# Substitutions in a minibinder against the flagellar protein FlgN

The target is the flagellar protein FlgN from Rhodospirillales.

Target sequence: MEQAEQQTEMQKKISDYQEILLTFAELLQEENQALRDYNVVRVSEMYEQKAQIVSVYRNLVAYFIKNQHALASMDDEAKATLKQNSLKLDELLRENDLLLKTRMETSKSVIGSIVNVAKMTSKSNSTSYGAQGQFNQPDNQHSAIAVNRTL

Starting binder sequence: MSRAEQIARAVREKLSPEEREKIAAQVRAFPHLAGSLPSGPREELLEEFAEEVAEFLLEVLPDDGFTKEDVLDYIRALLAAAQ

All structures and binding outcomes here are predictions from modelled complexes, not measurements.

## E19Q/I23L

In the binder's second helix, Glu19 touches target Ile114, and Ile23 touches target Ile111, Ile114 and Leu151. If tested, E19Q/I23L is expected to come out level with the starting binder, which remains the working design. Gln19 keeps its predecessor's contact, while Leu23 retains only Ile111, a loss that appears tolerable here.

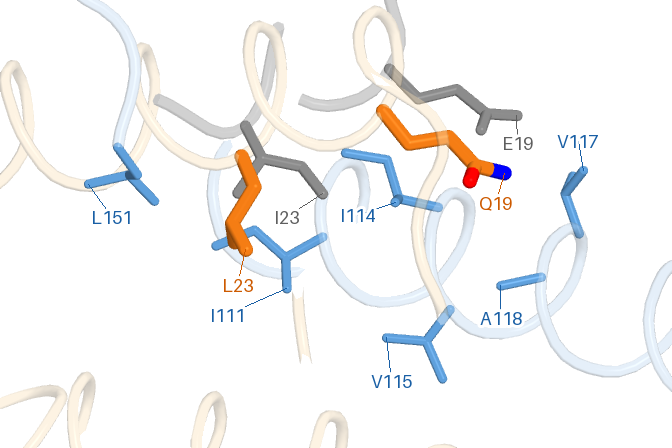
E19Q/I23L near target Ile111, Ile114 and Leu151, with old side chains in gray, new ones in orange and target residues in blue. Here and below, any dashes link polar atoms that lie close in one sampled model; the text counts only contacts that most of the models share.

## R12Y

Binder Arg12, in the first helix, has no steady target contact. R12Y leaves predicted binding about the same and is not kept. Tyr12 only grazes target Gln137 and Ala144, probably too lightly to matter, and binder His32 gains a hydrogen bond to target Ser44 without evident benefit.

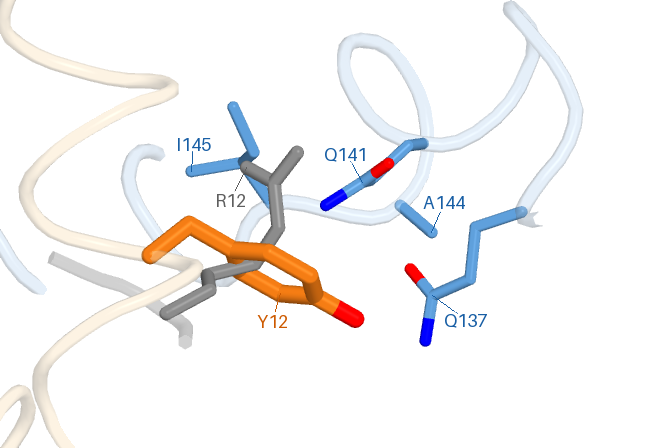
R12Y near target Gln137 and Ala144.

## I23L/F30L

This variant pairs the substitution of Ile23, which touches target Ile111, Ile114 and Leu151, with one at Phe30, which rests against target Met104. When introduced into the binder, I23L/F30L is predicted to impair binding severely, and it is discarded. The pose shifts, Leu23 keeps only Ile111, and Leu30 still reaches Met104. Since I23L is tolerated alongside E19Q, suspicion falls on the lost aromatic ring, though this pair does not isolate it.

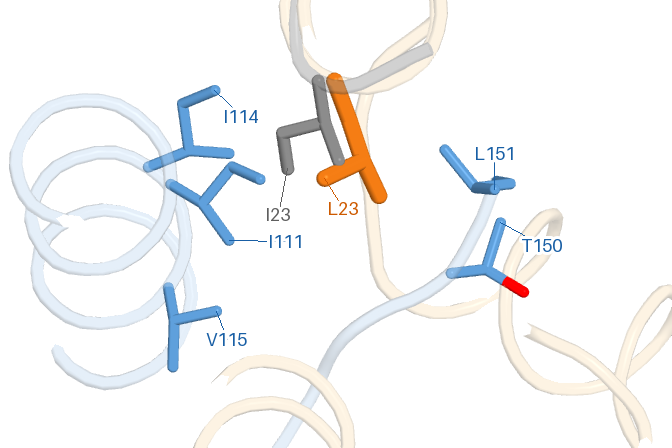
I23L near target Ile111, Ile114 and Leu151.

## V27I/H32Y

On the binder's second helix, Val27 brushes target Ile111 and His32 lies against target Ser44. All told, V27I/H32Y is predicted to bind more strongly, and it becomes the working design. The pose shifts, and Tyr32 meets target Tyr47 as well as Ser44, while Ile27 remains marginal. The added aromatic contact is a plausible cause, but neither substitution is tried alone.

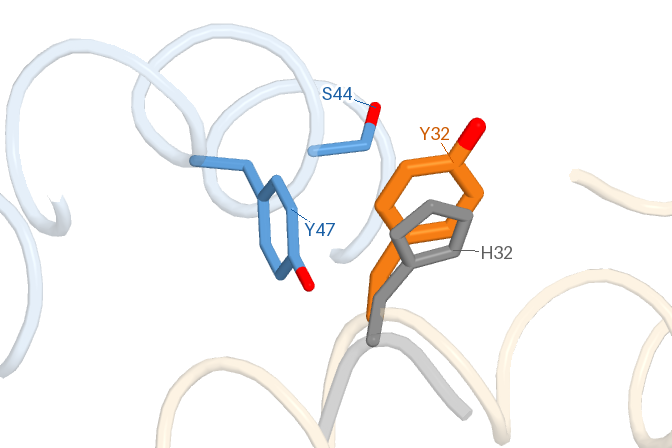
H32Y beside target Ser44 and Tyr47.

## R20H

Binder Arg20 touches target Leu151 in the starting complex but has no steady partner in the working design. Predicted affinity is flat for R20H, which is set aside. His20 is likewise unengaged, which may explain the indifference. Elsewhere, binder Leu33 gains target Val40 and binder Tyr74 loses target Leu151.

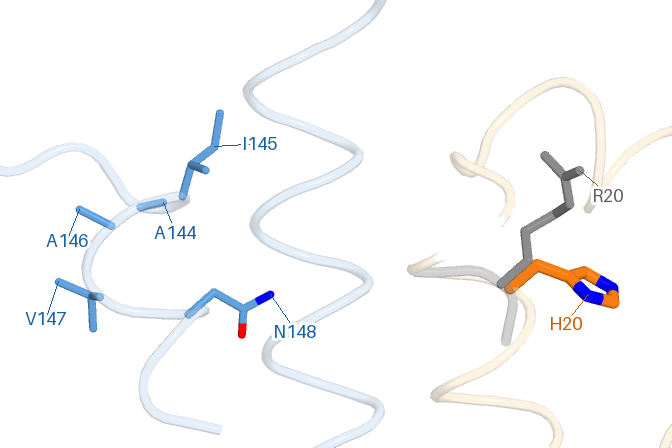
R20H near target Ala144 through Asn148.

## L33R/P38K

Binder Leu33 sits against target Arg103 and Met104, while Pro38, in the following loop, makes a backbone hydrogen bond to target Arg58. If tested, L33R/P38K is expected to fall far behind the working design, so it is dropped.

In a shifted pose, Arg33 hydrogen-bonds to target Ser44 and touches Tyr47, both of which binder Tyr32 loses. Lys38 meets target Leu93, Arg94 and Asp97. Replacing a hydrophobic side chain with a charged one and placing lysine near the positive Arg94 could each be costly. New contacts through binder Pro31 and Gly35 evidently do not compensate.

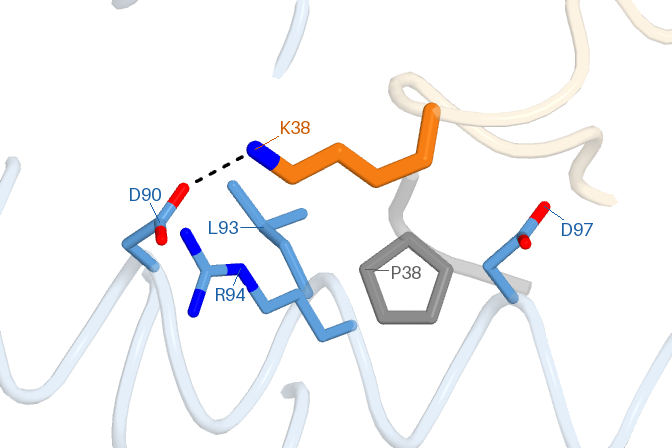
P38K near target Leu93, Arg94 and Asp97, with the old binder laid onto the new pose.

## S16N/L57I

Binder Ser16 lies in a loop without steady target contact, and Leu57, in the third helix, just reaches target Val115. S16N/L57I is worth a look as a change to the periphery: it does not move predicted binding and is not retained. Asn16 finds no partner and Ile57 stays as marginal as leucine, so the target probably encounters much the same surface.

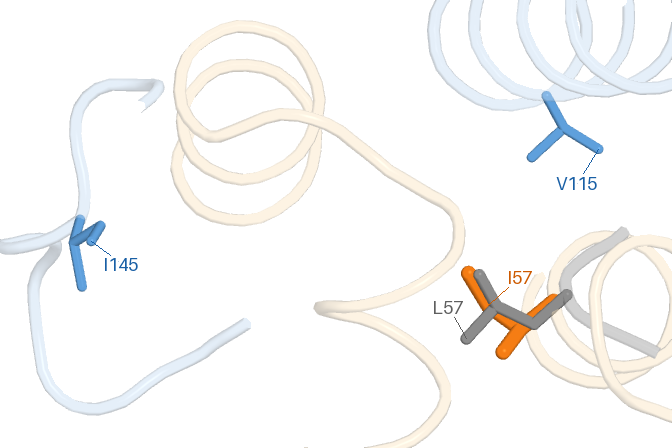
L57I near target Val115 and Ile145.

## Q26L/L33M

Binder Gln26 hydrogen-bonds to target Ser107 and lies against it, Val110 and Ile111; binder Leu33 touches target Arg103 and Met104. When introduced together, Q26L/L33M weakens predicted binding and is rejected. Leu26 keeps the same neighbours but cannot make the side-chain hydrogen bond, whereas Met33 keeps its contacts and adds target Leu100. The missing bond is the likelier cause, although a cost from the flexible methionine cannot be excluded.

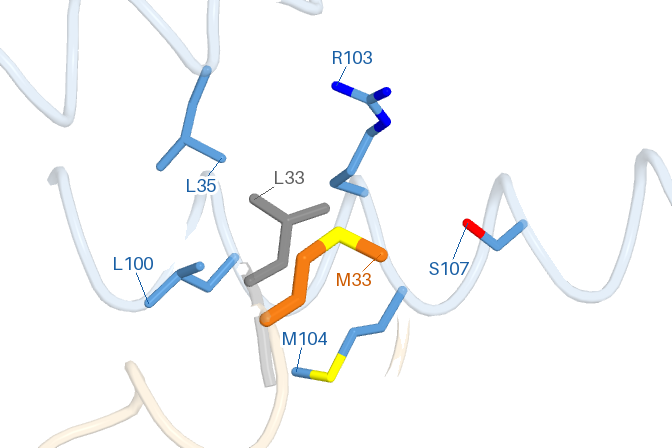
L33M among target Leu100, Arg103 and Met104.

## S16A

This substitution removes the hydroxyl of the binder's unengaged loop residue Ser16. Overall, S16A is predicted to bind no differently, and the working design stands. Ala16 also lacks a steady contact. The pose shifts and binder Tyr74 loses target Leu151, suggesting that this contact is dispensable.

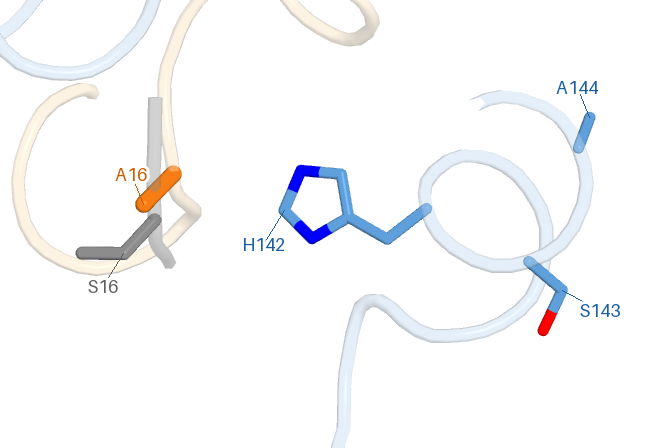
S16A near target His142, Ser143 and Ala144.

## S36Y/E48F

Binder Ser36 touches target Leu100 and makes a backbone hydrogen bond to target Lys50, while binder Glu48 skims target Lys108. Predicted affinity drops sharply with S36Y/E48F, which is discarded. The variant cannot be placed reliably on the target, so no contacts explain the result. Tyrosine may be too bulky for the serine's site, but the phenylalanine could also be responsible.

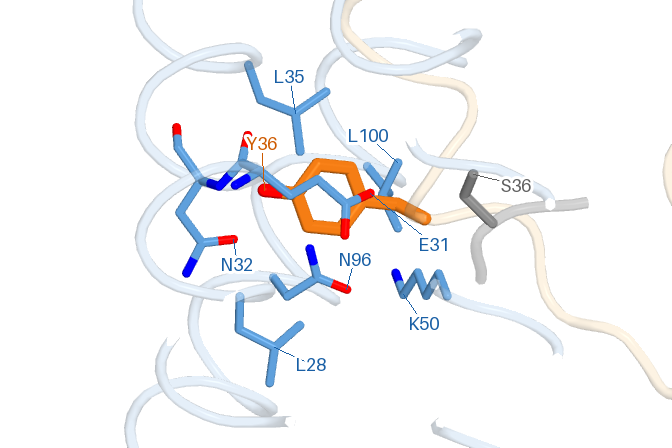
S36Y laid onto the earlier design's pose, near target Lys50, Asn96 and Leu100.

## L33W

Binder Leu33, in contact with target Arg103 and Met104, now changes alone. If tested, L33W is expected to match the working design, and leucine stays. Trp33 keeps both partners and adds target Leu35, Tyr38, Val40, Val43 and Leu100. Binder Gln26 and Arg42 gain hydrogen bonds to target Tyr38 and Tyr47, respectively, while binder Leu37 loses target Lys101. The site apparently has room for a large hydrophobic ring, but the contacts do not explain why filling it brings no gain.

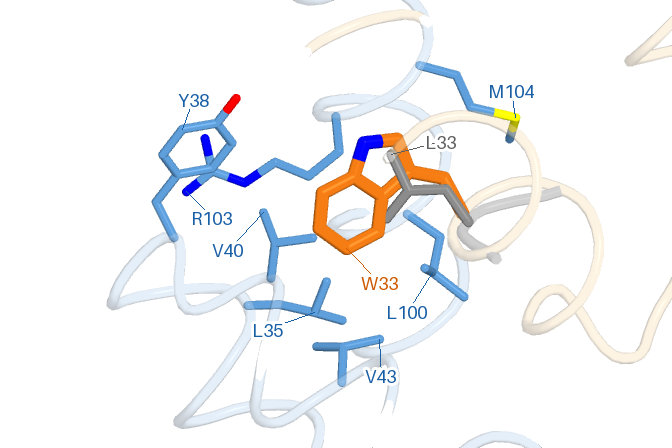
L33W among target Leu35, Tyr38, Val40, Arg103 and Met104.

## E19D/F56V

Binder Glu19 touches target Ile114, and Phe56, in the binder's third helix, covers target Ile111, Gly112 and Val115. E19D/F56V is instructive because shortening both side chains leaves predicted binding about the same; it is not adopted. Asp19 still meets Ile114, while Val56 retains only Val115, so the ring's wider coverage seems inessential.

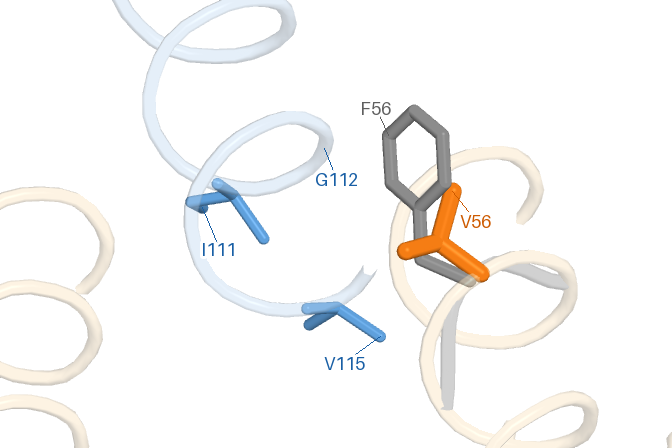
F56V near target Ile111, Gly112 and Val115, with the old binder laid onto the new pose.

## F30L

Here binder Phe30, which rests on target Met104, is the only residue substituted. When introduced alone, F30L impairs predicted binding, and phenylalanine is kept. Leu30 still touches Met104, so the identity of the partner does not explain the loss. A broad aromatic face probably suits methionine's polarizable sulfur better than leucine does, which would also account for part of the result with I23L/F30L.

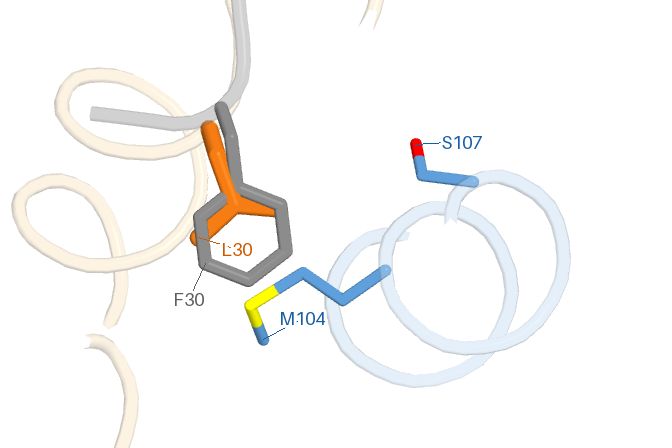
F30L beside target Met104 and Ser107.

## Q26E

Binder Gln26, hydrogen-bonded to target Ser107 and touching Val110 and Ile111, is exchanged for its acidic counterpart. All told, Q26E is predicted to bind more strongly, and it joins V27I/H32Y in the working design. Glu26 preserves those interactions and adds a salt bridge to target Arg103, while binder Glu19 gains target Ala118. The likely advantage is a complementary charge on a side chain of nearly the same shape. A preference for polar bonding here also fits the setback with Q26L/L33M.

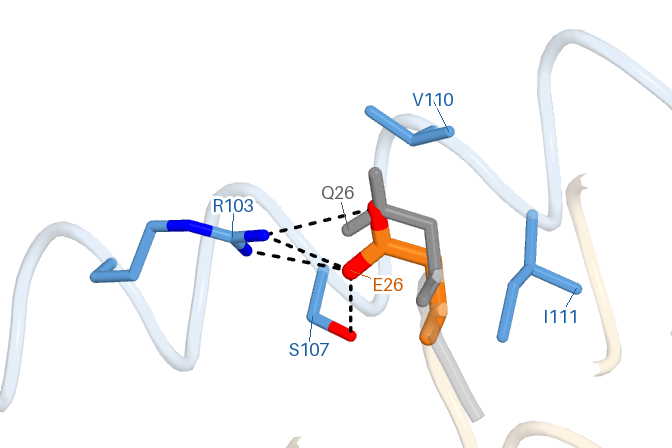
Q26E among target Arg103, Ser107, Val110 and Ile111.

## S16N

Binder Ser16 still has no steady partner in the updated working design. Predicted affinity stays flat with S16N, which is not kept. Asn16 makes no steady contact either, consistent with a loop position outside the interface, though binder Glu19 loses target Ala118.

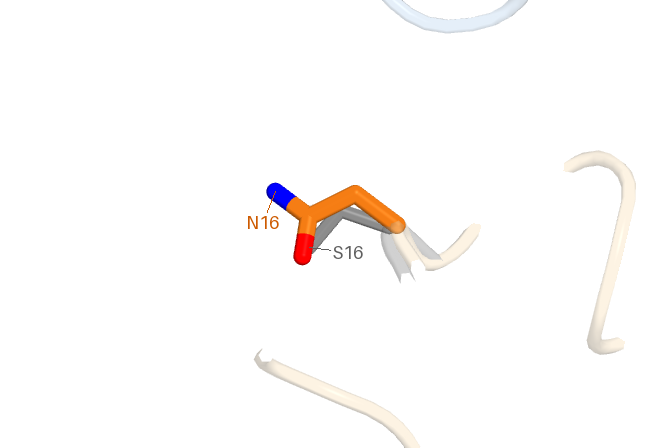
S16N, with the old binder laid onto the new pose and no target residue close enough to draw.

## R12S

In the working design, binder Arg12 now touches target Asn148. If tested, R12S is expected to come out level, so arginine remains. Ser12 has no steady contact and binder Glu19 again loses target Ala118, implying that neither interaction contributes much.

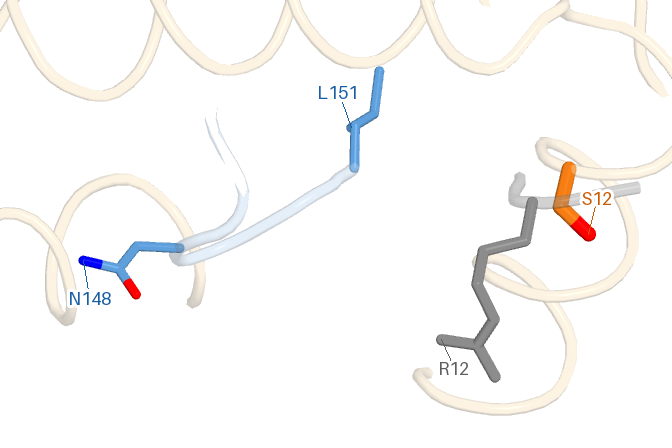
R12S near target Asn148 and Leu151.

## R12E/E59Q

Binder Arg12 touches target Asn148, and binder Glu59 forms a salt bridge with target Lys119. R12E/E59Q merits attention because altering both charges hardly moves predicted binding; the working design is unchanged. Glu12 has no steady partner, and binder Glu19 loses target Ala118. Gln59 lies against Lys119 and hydrogen-bonds to it, which may make up for the salt bridge.

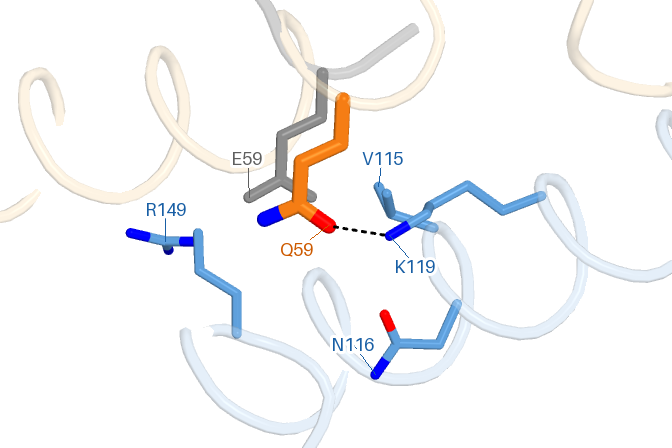
E59Q near target Val115, Asn116 and Lys119.

## Q26E/V27I/H32Y and the preferences of FlgN

The best design overall carries Q26E/V27I/H32Y. It is predicted to bind far better than the starting binder, and its interface is modelled with confidence.

Final binder sequence: MSRAEQIARAVREKLSPEEREKIAAEIRAFPYLAGSLPSGPREELLEEFAEEVAEFLLEVLPDDGFTKEDVLDYIRALLAAAQ

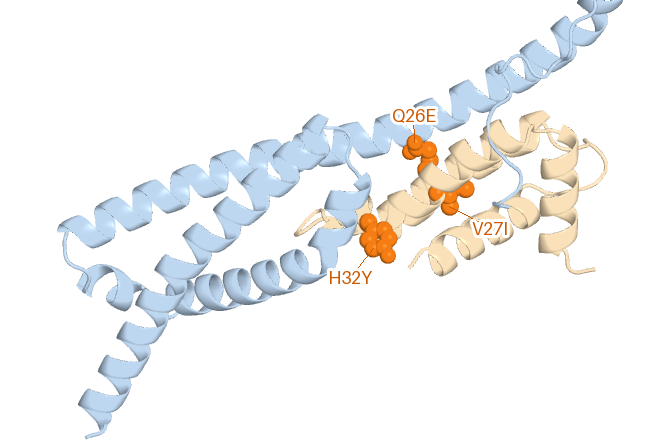
The final complex, with the target in pale blue, the binder in pale orange and the side chains of Q26E/V27I/H32Y as orange spheres.

The binder's second and third helices and their connecting loop carry most of the interface, largely along target Asp97 to Lys119. The predictions most clearly favor glutamate at binder position 26, facing target Arg103 and Ser107, and phenylalanine over leucine at 30, against target Met104. They also favor binder Tyr32, beside target Ser44 and Tyr47, together with binder Ile27. Position 33 accepts hydrophobic leucine or tryptophan about equally. Binder Leu37, Leu45, Phe49 and Val53 supply further nonpolar contacts, and Glu52 pairs with target Lys108, but these positions are untested.

The substitutions tried at binder positions 12, 16, 19, 20, 56, 57 and 59 make little predicted difference. Beyond F30L, the predictions argue against losing the polar group at 26, adding positive charges at 33 and 38, and placing bulky aromatics at 36 and 48, although each of these cautions rests on paired substitutions.